The target was transposase InsK for insertion sequence, from bacteria, possibly a single domain of it.

Target sequence: MGRKPRTRLKRTPIEGGKRERRKTEIVQELMTEFSLDLLLKAIKLARWTYYYHLKQLDKTDKDQELKAEIQSIFIEHKGNYGYRRIYLELRNRGYLVNHKRVQGLMKVLNLQAKMRQKRK

Starting nanobody, numbered sequentially along the chain: EVQLVESGGGLVQPGGSLRLSCAASGRDFSIRPMGWYRQAPGKGRELVAGIYGSGRPIGYADSVKGRFTISRDNAKNTLYLQMNSLRPEDTAVYYCAFLRYAGYDDDYYEPAYWGQGTLVTVSS

The two are predicted to dock like this:
């Protein structure tokens, strides 16, 4: 019995999204030299698709900064801080973010405050 | 400690170009957003351009769009500002800064650390 034939390709729905995201990055880089309308036509990218991916790229970049600061605080306190203490420390450092966003980012980073473990 | 050292300022004629550099140390440069600010005589500091840690621009002041380009080289921990088609009103001390997110629900960045500044004079 040979390999099963590929009857259904499960490509990520993002494959087109990855291409459109790359197109968005290229357009943004070249806007220093060319108009947006010209670039969108040349690269065959719809205007609303451009703004959608630009917003997603901005969110990713913003999250990267906050993730780095959260990780720094977590390491400095040897993993003893949960999201509420990290939220307070972020506020002390001048970051104005809500605690739900901090909690969500800690979940993404797989950061969990140390818990007392029972001995066997 | 954080250190930011600007260079590349000078005297240039209108229409000319300069490239400013900012050497950074003391923080993880590659993940931190950065910006260029300027302060003209008798005025407050104003944002000129911002850039994410990824190298994507955050934005530019309207007065410099199309003339100035912000960039970074994360391997060299260096921030750049290419200034073209310079005008007398671009005369200022230019500062690089590390930024921090300060928008509770808004897209807002504030300077967290400053360099010493580099003077740009645009005059005939």
């Amino acid at each position: 019995m040979g390999r099963k034939p590929r009857t259904r390709l499960k490509r990520t729905p993002i494959e087109g999204g990855k291409r459109e995201r790359r197109k968005t990055e290229i357009v943004q880089e070249l806007m220093t030299e060319f108009s947006l309308d010209l670039l969108l036509k040349a690269i065959k990218l719809a205007r609303w698709t451009y703004y959608y991916h630009l917003k997603q790229l901005d969110k990713t970049d913003k999250d990267q900064e906050l993730k780095a600061e959260i990780q720094s605080i977590f390491i400095e306190h040897k993993g003893n801080y949960g999201y509420r203490r990290i939220y307070l420390e972020l506020r002390n450092r001048g970051y104005l973010v809500n605690h739900k966003r901090v909690q969500g980012l800690m979940k993404v980073l797989n950061l969990q405050a140390k818990m007392r473990q029972k001995r066997k | 400690e954080v250190q930011l050292v600007e260079s590349g300022g000078g005297l240039v004629q209108p229409g000319g170009s300069l490239r400013l550099s900012c050497a950074a140390s003391g923080r993880d440069f590659s993940i931190r957003p950065m910006g260029w600010y300027r302060q003209a005589p008798g005025k407050g500091r104003e944002l000129v351009a911002g850039i994410y840690g990824s190298g994507r621009p955050i934005g530019y002041a309207d007065s410099v769009k199309g003339r100035f380009t912000i960039s970074r080289d994360n391997a060299k921990n260096t921030l750049y500002l290419q200034m073209n088609s310079l005008r007398p009103e671009d005369t200022a001390v230019y500062y690089c800064a590390f930024l921090r997110y300060a928008g509770y629900d808004d897209d807002y960045y504030e300077p967290a650390y400053w360099g010493q500044g580099t003077l740009v004079t645009v005059s005939s």

All structures and changes in binding described here were predicted by computation, and none was measured.

## Variant 1: positions 33 and 101

Mutating the binder's proline 33 to tyrosine and tyrosine 101 to alanine gave a variant inferior by the score to the reference, the best design so far, which here was the starting nanobody.

Pro33 in CDR1 had packed against target Glu65. Tyr101 in CDR3 had rested on target Val97 and hydrogen-bonded to target Arg101 and, through its backbone, to Glu65. The variant could not be placed reliably. Crowding at 33 or the missing ring at 101 might explain this.

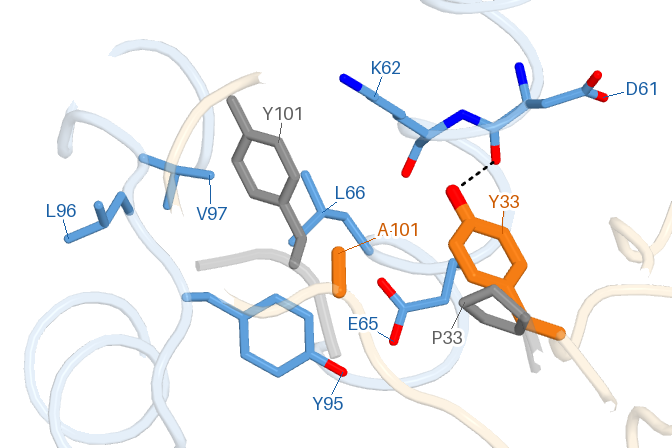
Tyrosine 101 to alanine and proline 33 to tyrosine near target Glu65 and Val97, with old side chains gray, new ones orange and target residues blue. Each close-up shows one of several predicted models, with close polar atoms joined by dashes; the description keeps to bonds found in a majority of the models.

## Variant 2: positions 30 and 106

Serine 30 to asparagine and aspartate 106 to lysine together proved superior by the score, and both were carried forward.

Ser30 in CDR1 had only grazed target Gln64. Neither Asn30 nor the old or new residue at CDR3 position 106 made a lasting contact, so the contacts did not explain the gain.

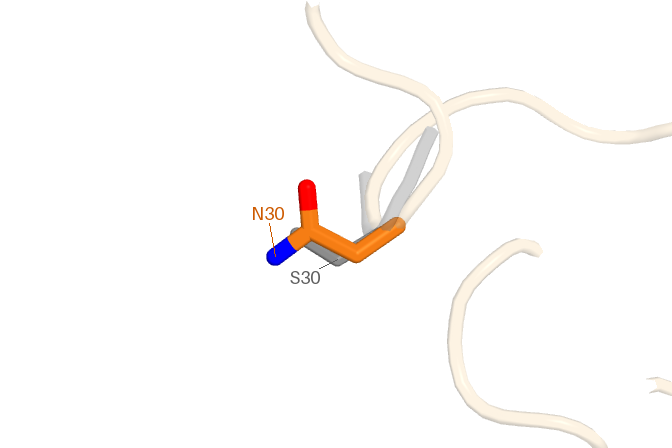
Serine 30 to asparagine, with no target residue near enough to be drawn.

## Variant 3: positions 33 and 100

With proline 33 to isoleucine and arginine 100 to serine, the design was far inferior by the score.

In the reference, Pro33 lay against target Glu65, while Arg100 in CDR3 hydrogen-bonded to the backbone of target Arg93 and Gly94 and packed against Gly94 and Tyr95. No dependable binding geometry emerged. Two contact sites had changed at once, so neither mutation could be blamed alone.

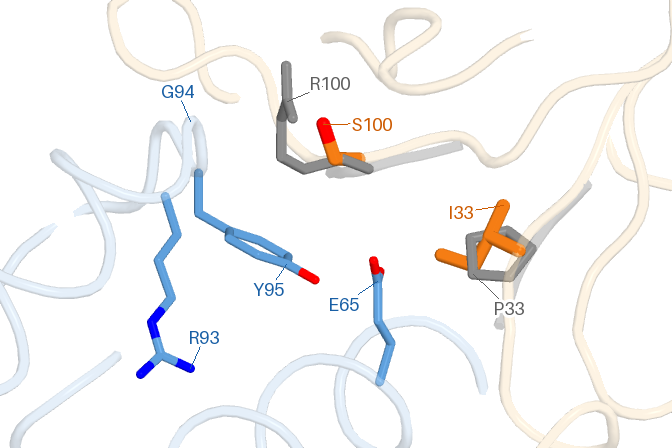
Arginine 100 to serine and proline 33 to isoleucine, overlaid on the earlier pose near target Glu65, Arg93, Gly94 and Tyr95.

## Variant 4: positions 100 and 101

Next came arginine 100 to glutamate and tyrosine 101 to glutamate, a pair far inferior by the score.

Arg100 had bonded to the target's loop backbone, and Tyr101 had packed against target Lys62 and Val97. The variant's position was uncertain. Glutamate cannot donate hydrogen bonds to backbone carbonyls, and two new negative charges near target Glu65 were plausibly unfavorable.

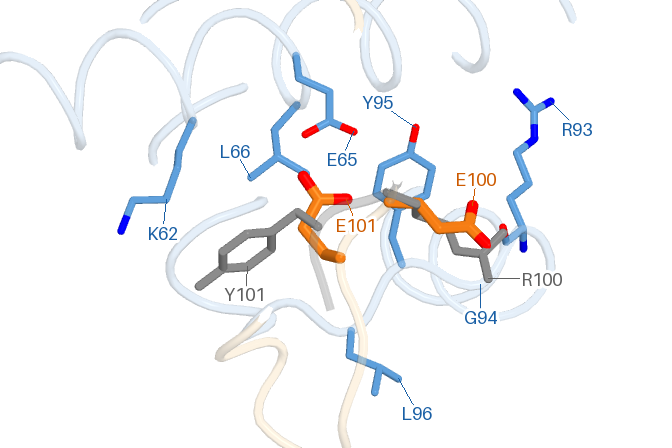
Tyrosine 101 and arginine 100 each to glutamate, overlaid on the earlier pose near target Lys62, Glu65 and Tyr95.

## Variant 5: positions 100 and 101

Arginine 100 to serine, combined with tyrosine 101 to phenylalanine, was far inferior to the reference by the score.

Serine shortened the side chain that had reached target Arg93 and Gly94, while phenylalanine kept the ring that had met target Lys62 and Val97 but lacked its hydroxyl. With no credible pose to inspect, the result spoke only against this pair in this background.

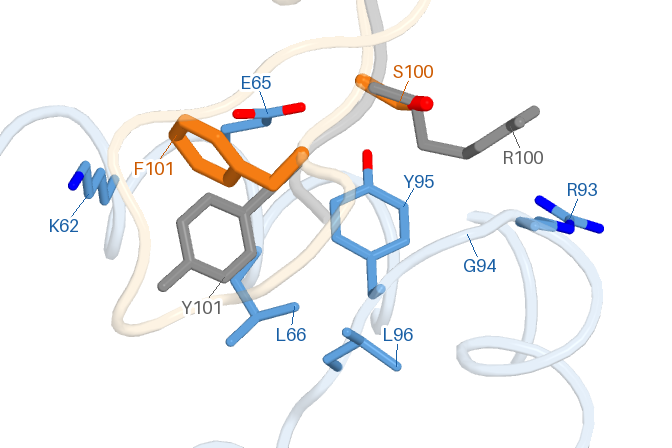
Tyrosine 101 to phenylalanine and arginine 100 to serine near target Lys62, Glu65, Arg93 and Tyr95.

## Variant 6: positions 52 and 104

The score rated tyrosine 52 to leucine plus tyrosine 104 to lysine far inferior.

Tyr52 in CDR2 had covered target Asp58 and Asp61. Tyr104 in CDR3 had packed against target Leu96 and Val97 and shared a backbone hydrogen bond with Leu96. The variant had no trustworthy placement, perhaps because two broad aromatic surfaces were removed together.

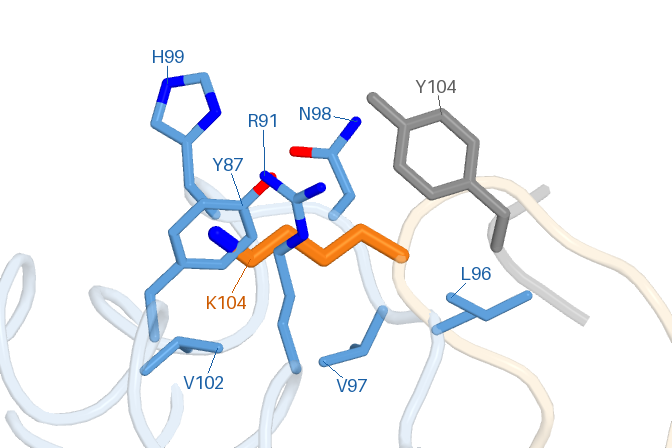
Tyrosine 104 to lysine, overlaid on the earlier pose near target Leu96, Val97 and Asn98.

## Variant 7: positions 52 and 102

Tyrosine 52 to arginine and alanine 102 to glycine left the design far inferior by the score.

Tyr52 had lain over target Asp58 and Asp61, and Ala102 in CDR3 against target Leu96. Although arginine might seem suited to two aspartates, no convincing complex was predicted. The ring's shape may have mattered more than charge, though glycine could also have loosened CDR3.

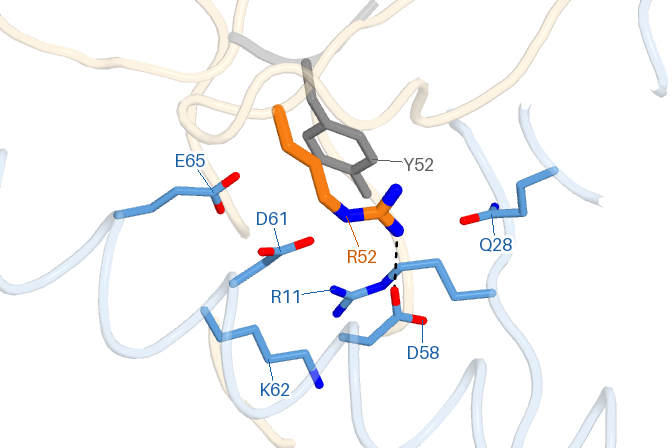
Tyrosine 52 to arginine near target Asp58, Asp61 and Lys62.

## Variant 8: positions 30 and 102

Returning asparagine 30 to serine while mutating alanine 102 to glycine was inferior by the score.

Ser30 again brushed target Gln64. Without the alanine methyl group, position 102 hardly reached target Leu96, and the binder's Tyr104 lost its backbone hydrogen bond to that residue. Alanine probably helped seat CDR3, although the reversion at 30 may have contributed.

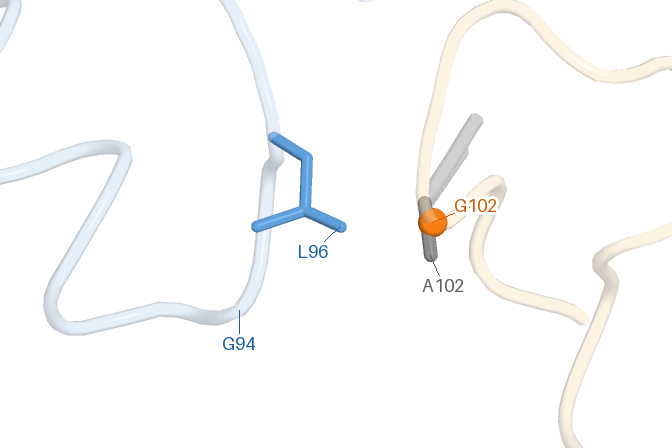
Alanine 102 to glycine beside target Gly94 and Leu96.

## Variant 9: positions 31 and 56

A variant carrying isoleucine 31 to aspartate and arginine 56 to histidine came out far inferior by the score.

Ile31 in CDR1 had packed against target Ala68. Arg56 in CDR2 had formed salt bridges with target Asp58 and Asp61 and hydrogen bonds with Gln28 and the Leu57 backbone. The variant found no reliable pose. Histidine, shorter and mostly neutral, was unlikely to sustain that network, and aspartate put a charge at a nonpolar contact.

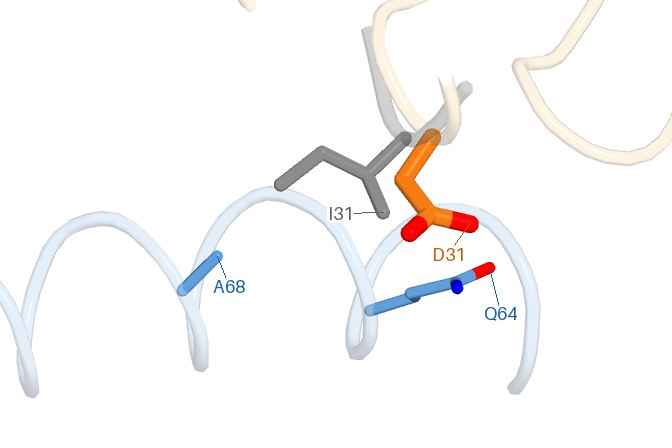
Isoleucine 31 to aspartate, overlaid on the earlier pose near target Gln64 and Ala68.

## Variant 10: positions 104 and 109

Mutating tyrosine 104 to threonine and tyrosine 109 to arginine, both in CDR3, gave a result far inferior by the score.

Tyr104 had packed against target Leu96 and Val97, whereas Tyr109 had only skimmed target Lys62 and Glu65. The new arrangement could not be established. Losing the more engaged ring at 104 seemed the likelier cause, as variant 6 also suggested.

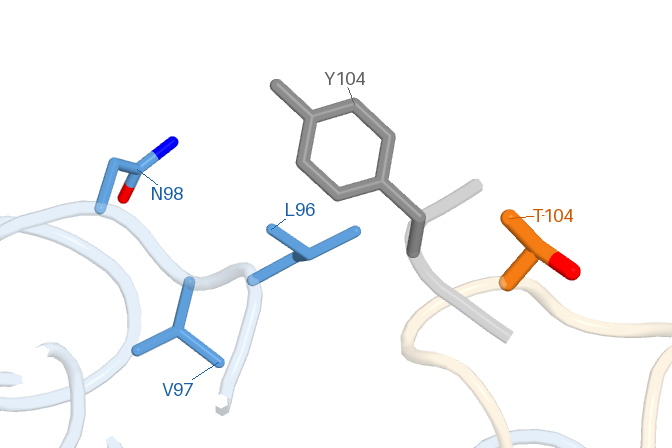
Tyrosine 104 to threonine beside target Leu96, Val97 and Asn98.

## Variant 11: positions 33 and 101

Proline 33 to serine with tyrosine 101 to phenylalanine was superior by the score, and this variant became the reference.

Where Pro33 had merely packed against target Glu65, Ser33 hydrogen-bonded to it. Phe101 lay against target Lys62, Glu65, Leu66 and Tyr95, a partly nonpolar patch suited to a plain ring.

The pose shifted, and the backbone bond to target Leu96 passed from the binder's Tyr104 to Ala102. Binder Gly103 gained a backbone bond to target Lys62, and Arg100 packed against target Arg93. Binder Asp107 lost its salt bridge to target Lys62, and Arg32 its hydrogen bond to target Tyr95. Credit belonged to the two mutations jointly.

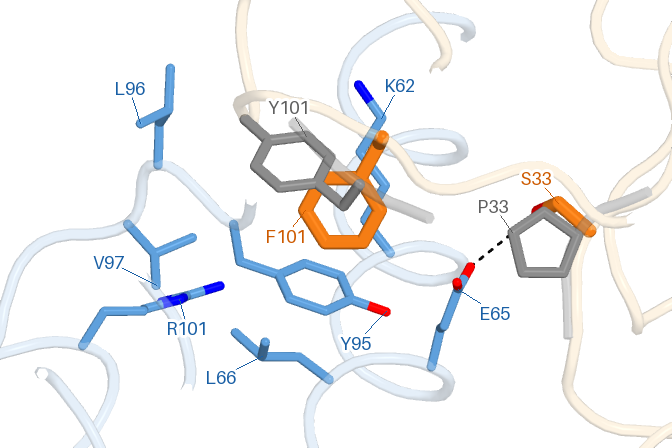
Tyrosine 101 to phenylalanine and proline 33 to serine near target Lys62, Glu65, Leu66 and Tyr95.

## Variant 12: positions 105 and 109

By the score, aspartate 105 to glycine with tyrosine 109 to glutamate was inferior to the new reference.

Both original CDR3 residues had made only marginal contacts. In a shifted pose, Gly105 bonded through its backbone to target Lys62, and Glu109 packed against target Gly94. These gains apparently did not offset the loss of the binder's Ala102 bond to target Leu96, Tyr104 packing on Val97 and Lys106 backbone bond to Lys62.

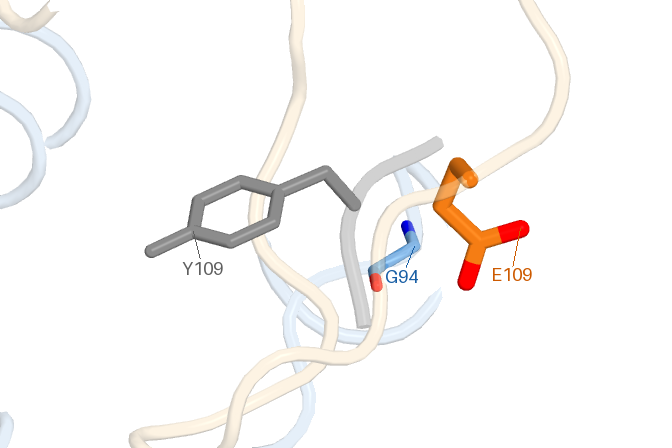
Tyrosine 109 to glutamate near target Gly94, with the old binder overlaid on the new pose.

## Variant 13: positions 52 and 109

Tyrosine 52 to histidine, paired with tyrosine 109 to glutamate, proved far inferior by the score.

His52 kept the hydrogen bond that Tyr52 now made to target Asp58, but packed only against Asp61 rather than both aspartates. Glu109 had no stable partner. The pose moved, and although binder Ser33 gained a backbone bond to target Glu65, CDR3 lost contacts with target Tyr95, Leu96 and Val97. Keeping one hydrogen bond at 52 was evidently not enough in this pair.

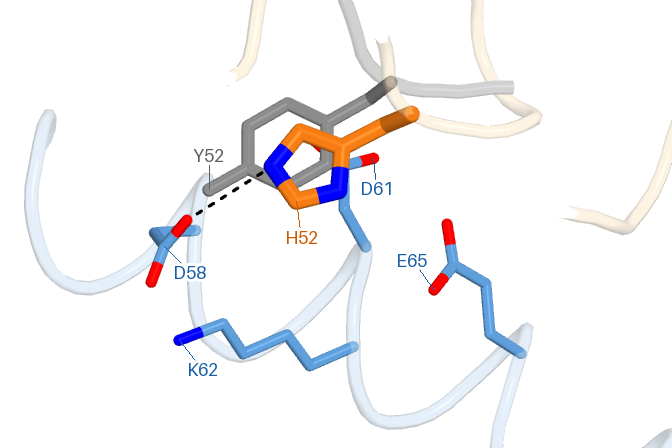
Tyrosine 52 to histidine near target Asp58, Asp61 and Lys62.

## Variant 14: positions 52 and 106

The combination of tyrosine 52 to lysine and lysine 106 to tyrosine was far inferior by the score.

Tyr52 had engaged target Asp58 and Asp61, and the Lys106 backbone had bonded to target Lys62. The prediction settled on no clear pose. As with arginine, a positive charge seemed a poor substitute for the ring at 52, though the effect of Tyr106 could not be separated.

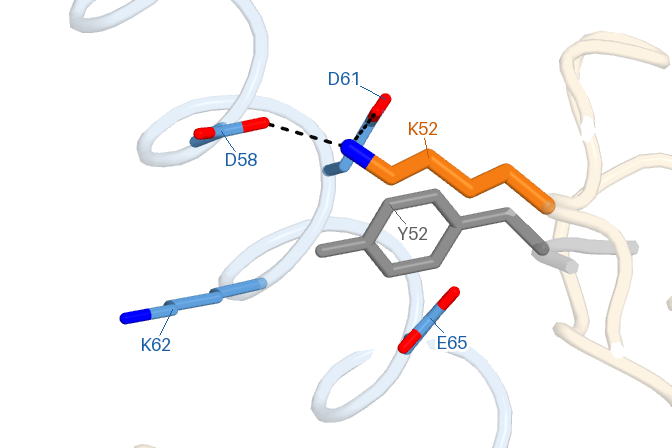
Tyrosine 52 to lysine near target Asp58, Asp61 and Lys62.

## Variant 15: positions 33 and 102

Reverting serine 33 to proline alongside alanine 102 to serine made the design far inferior by the score.

Pro33 packed against target Glu65 but could not donate a hydrogen bond. Ser102 lost alanine's backbone bond to target Leu96 and scarcely met it. As the pose shifted, binder Tyr52 lost its bond to target Asp58, and Phe101 its packing on target Glu65 and Leu66. Small mutations thus appeared to disturb contacts across several loops.

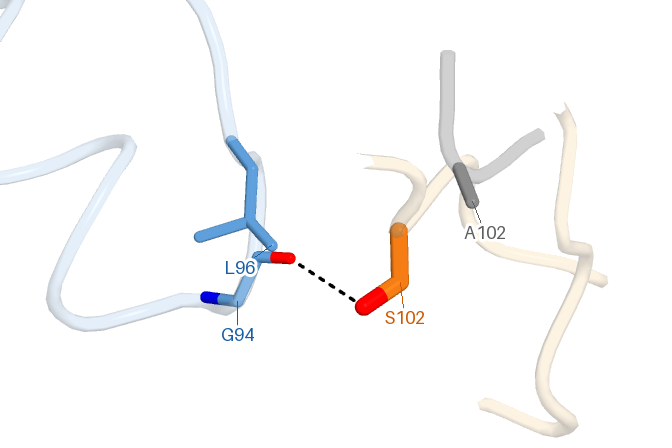
Alanine 102 to serine beside target Gly94 and Leu96.

## Variant 16: positions 28 and 100

Aspartate 28 to threonine and arginine 100 to serine yielded a design superior by the score, and both mutations were kept.

Neither residue at CDR1 position 28 held a steady contact. Ser100 preserved arginine's hydrogen bond to the backbone of target Arg93 and packed against Gly94 and Tyr95. Binder Arg32 regained its bond to target Tyr95, Ser33 added a backbone bond to target Glu65, and Phe101 took over the backbone bond to target Leu96 from Ala102.

Serine at 100 had also appeared in the far inferior variants 3 and 5, the latter even with Phe101. Its value therefore seemed to depend on context, perhaps on Ser33 and the shifted pose, or on Thr28.

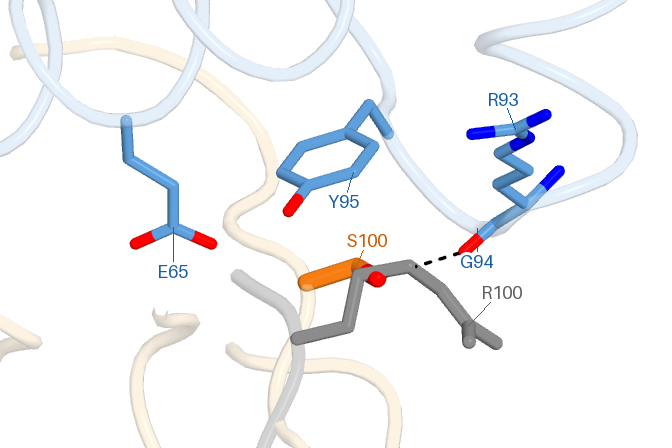
Arginine 100 to serine near target Glu65, Arg93, Gly94 and Tyr95.

## The design and its target

Variant 16 was the best overall and far superior to the start by the score, although its predicted interface was only moderately confident. It carried Thr28, Asn30, Ser33, Ser100, Phe101 and Lys106.

Final sequence: EVQLVESGGGLVQPGGSLRLSCAASGRTFNIRSMGWYRQAPGKGRELVAGIYGSGRPIGYADSVKGRFTISRDNAKNTLYLQMNSLRPEDTAVYYCAFLSFAGYDKDYYEPAYWGQGTLVTVSS

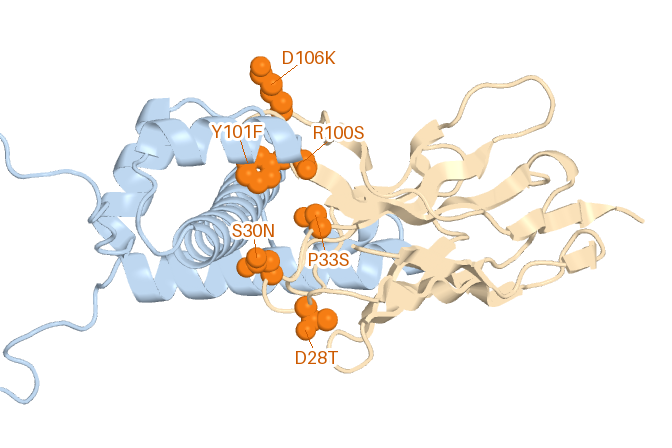
The whole final complex, with the target pale blue, the binder pale orange and side chains that differ from the start as orange spheres.

The predictions favored a CDR2 with Tyr52 covering target Asp58 and Asp61, Ser54 bonding to Asp61, and the long, positive Arg56 bridging both aspartates and reaching Gln28. In CDR1, they favored a small hydrogen-bond donor at 33 facing target Glu65, with Arg32 beside target Glu69 and Tyr95.

In CDR3, the preferred arrangement had aromatic rings at 101 and 104 against target Lys62, Leu66 and Val97, alanine at 102, and backbone bonds to target Leu96 and Lys62. Serine suited position 100 only in the final background.

The predictions disfavored replacing Tyr52, Arg56, Ala102 or Tyr104, placing bulky residues at 33, and introducing acidic ones at 31, 100, 101 or 109. Because every mutation came with a partner, these preferences remained inferences from pairs.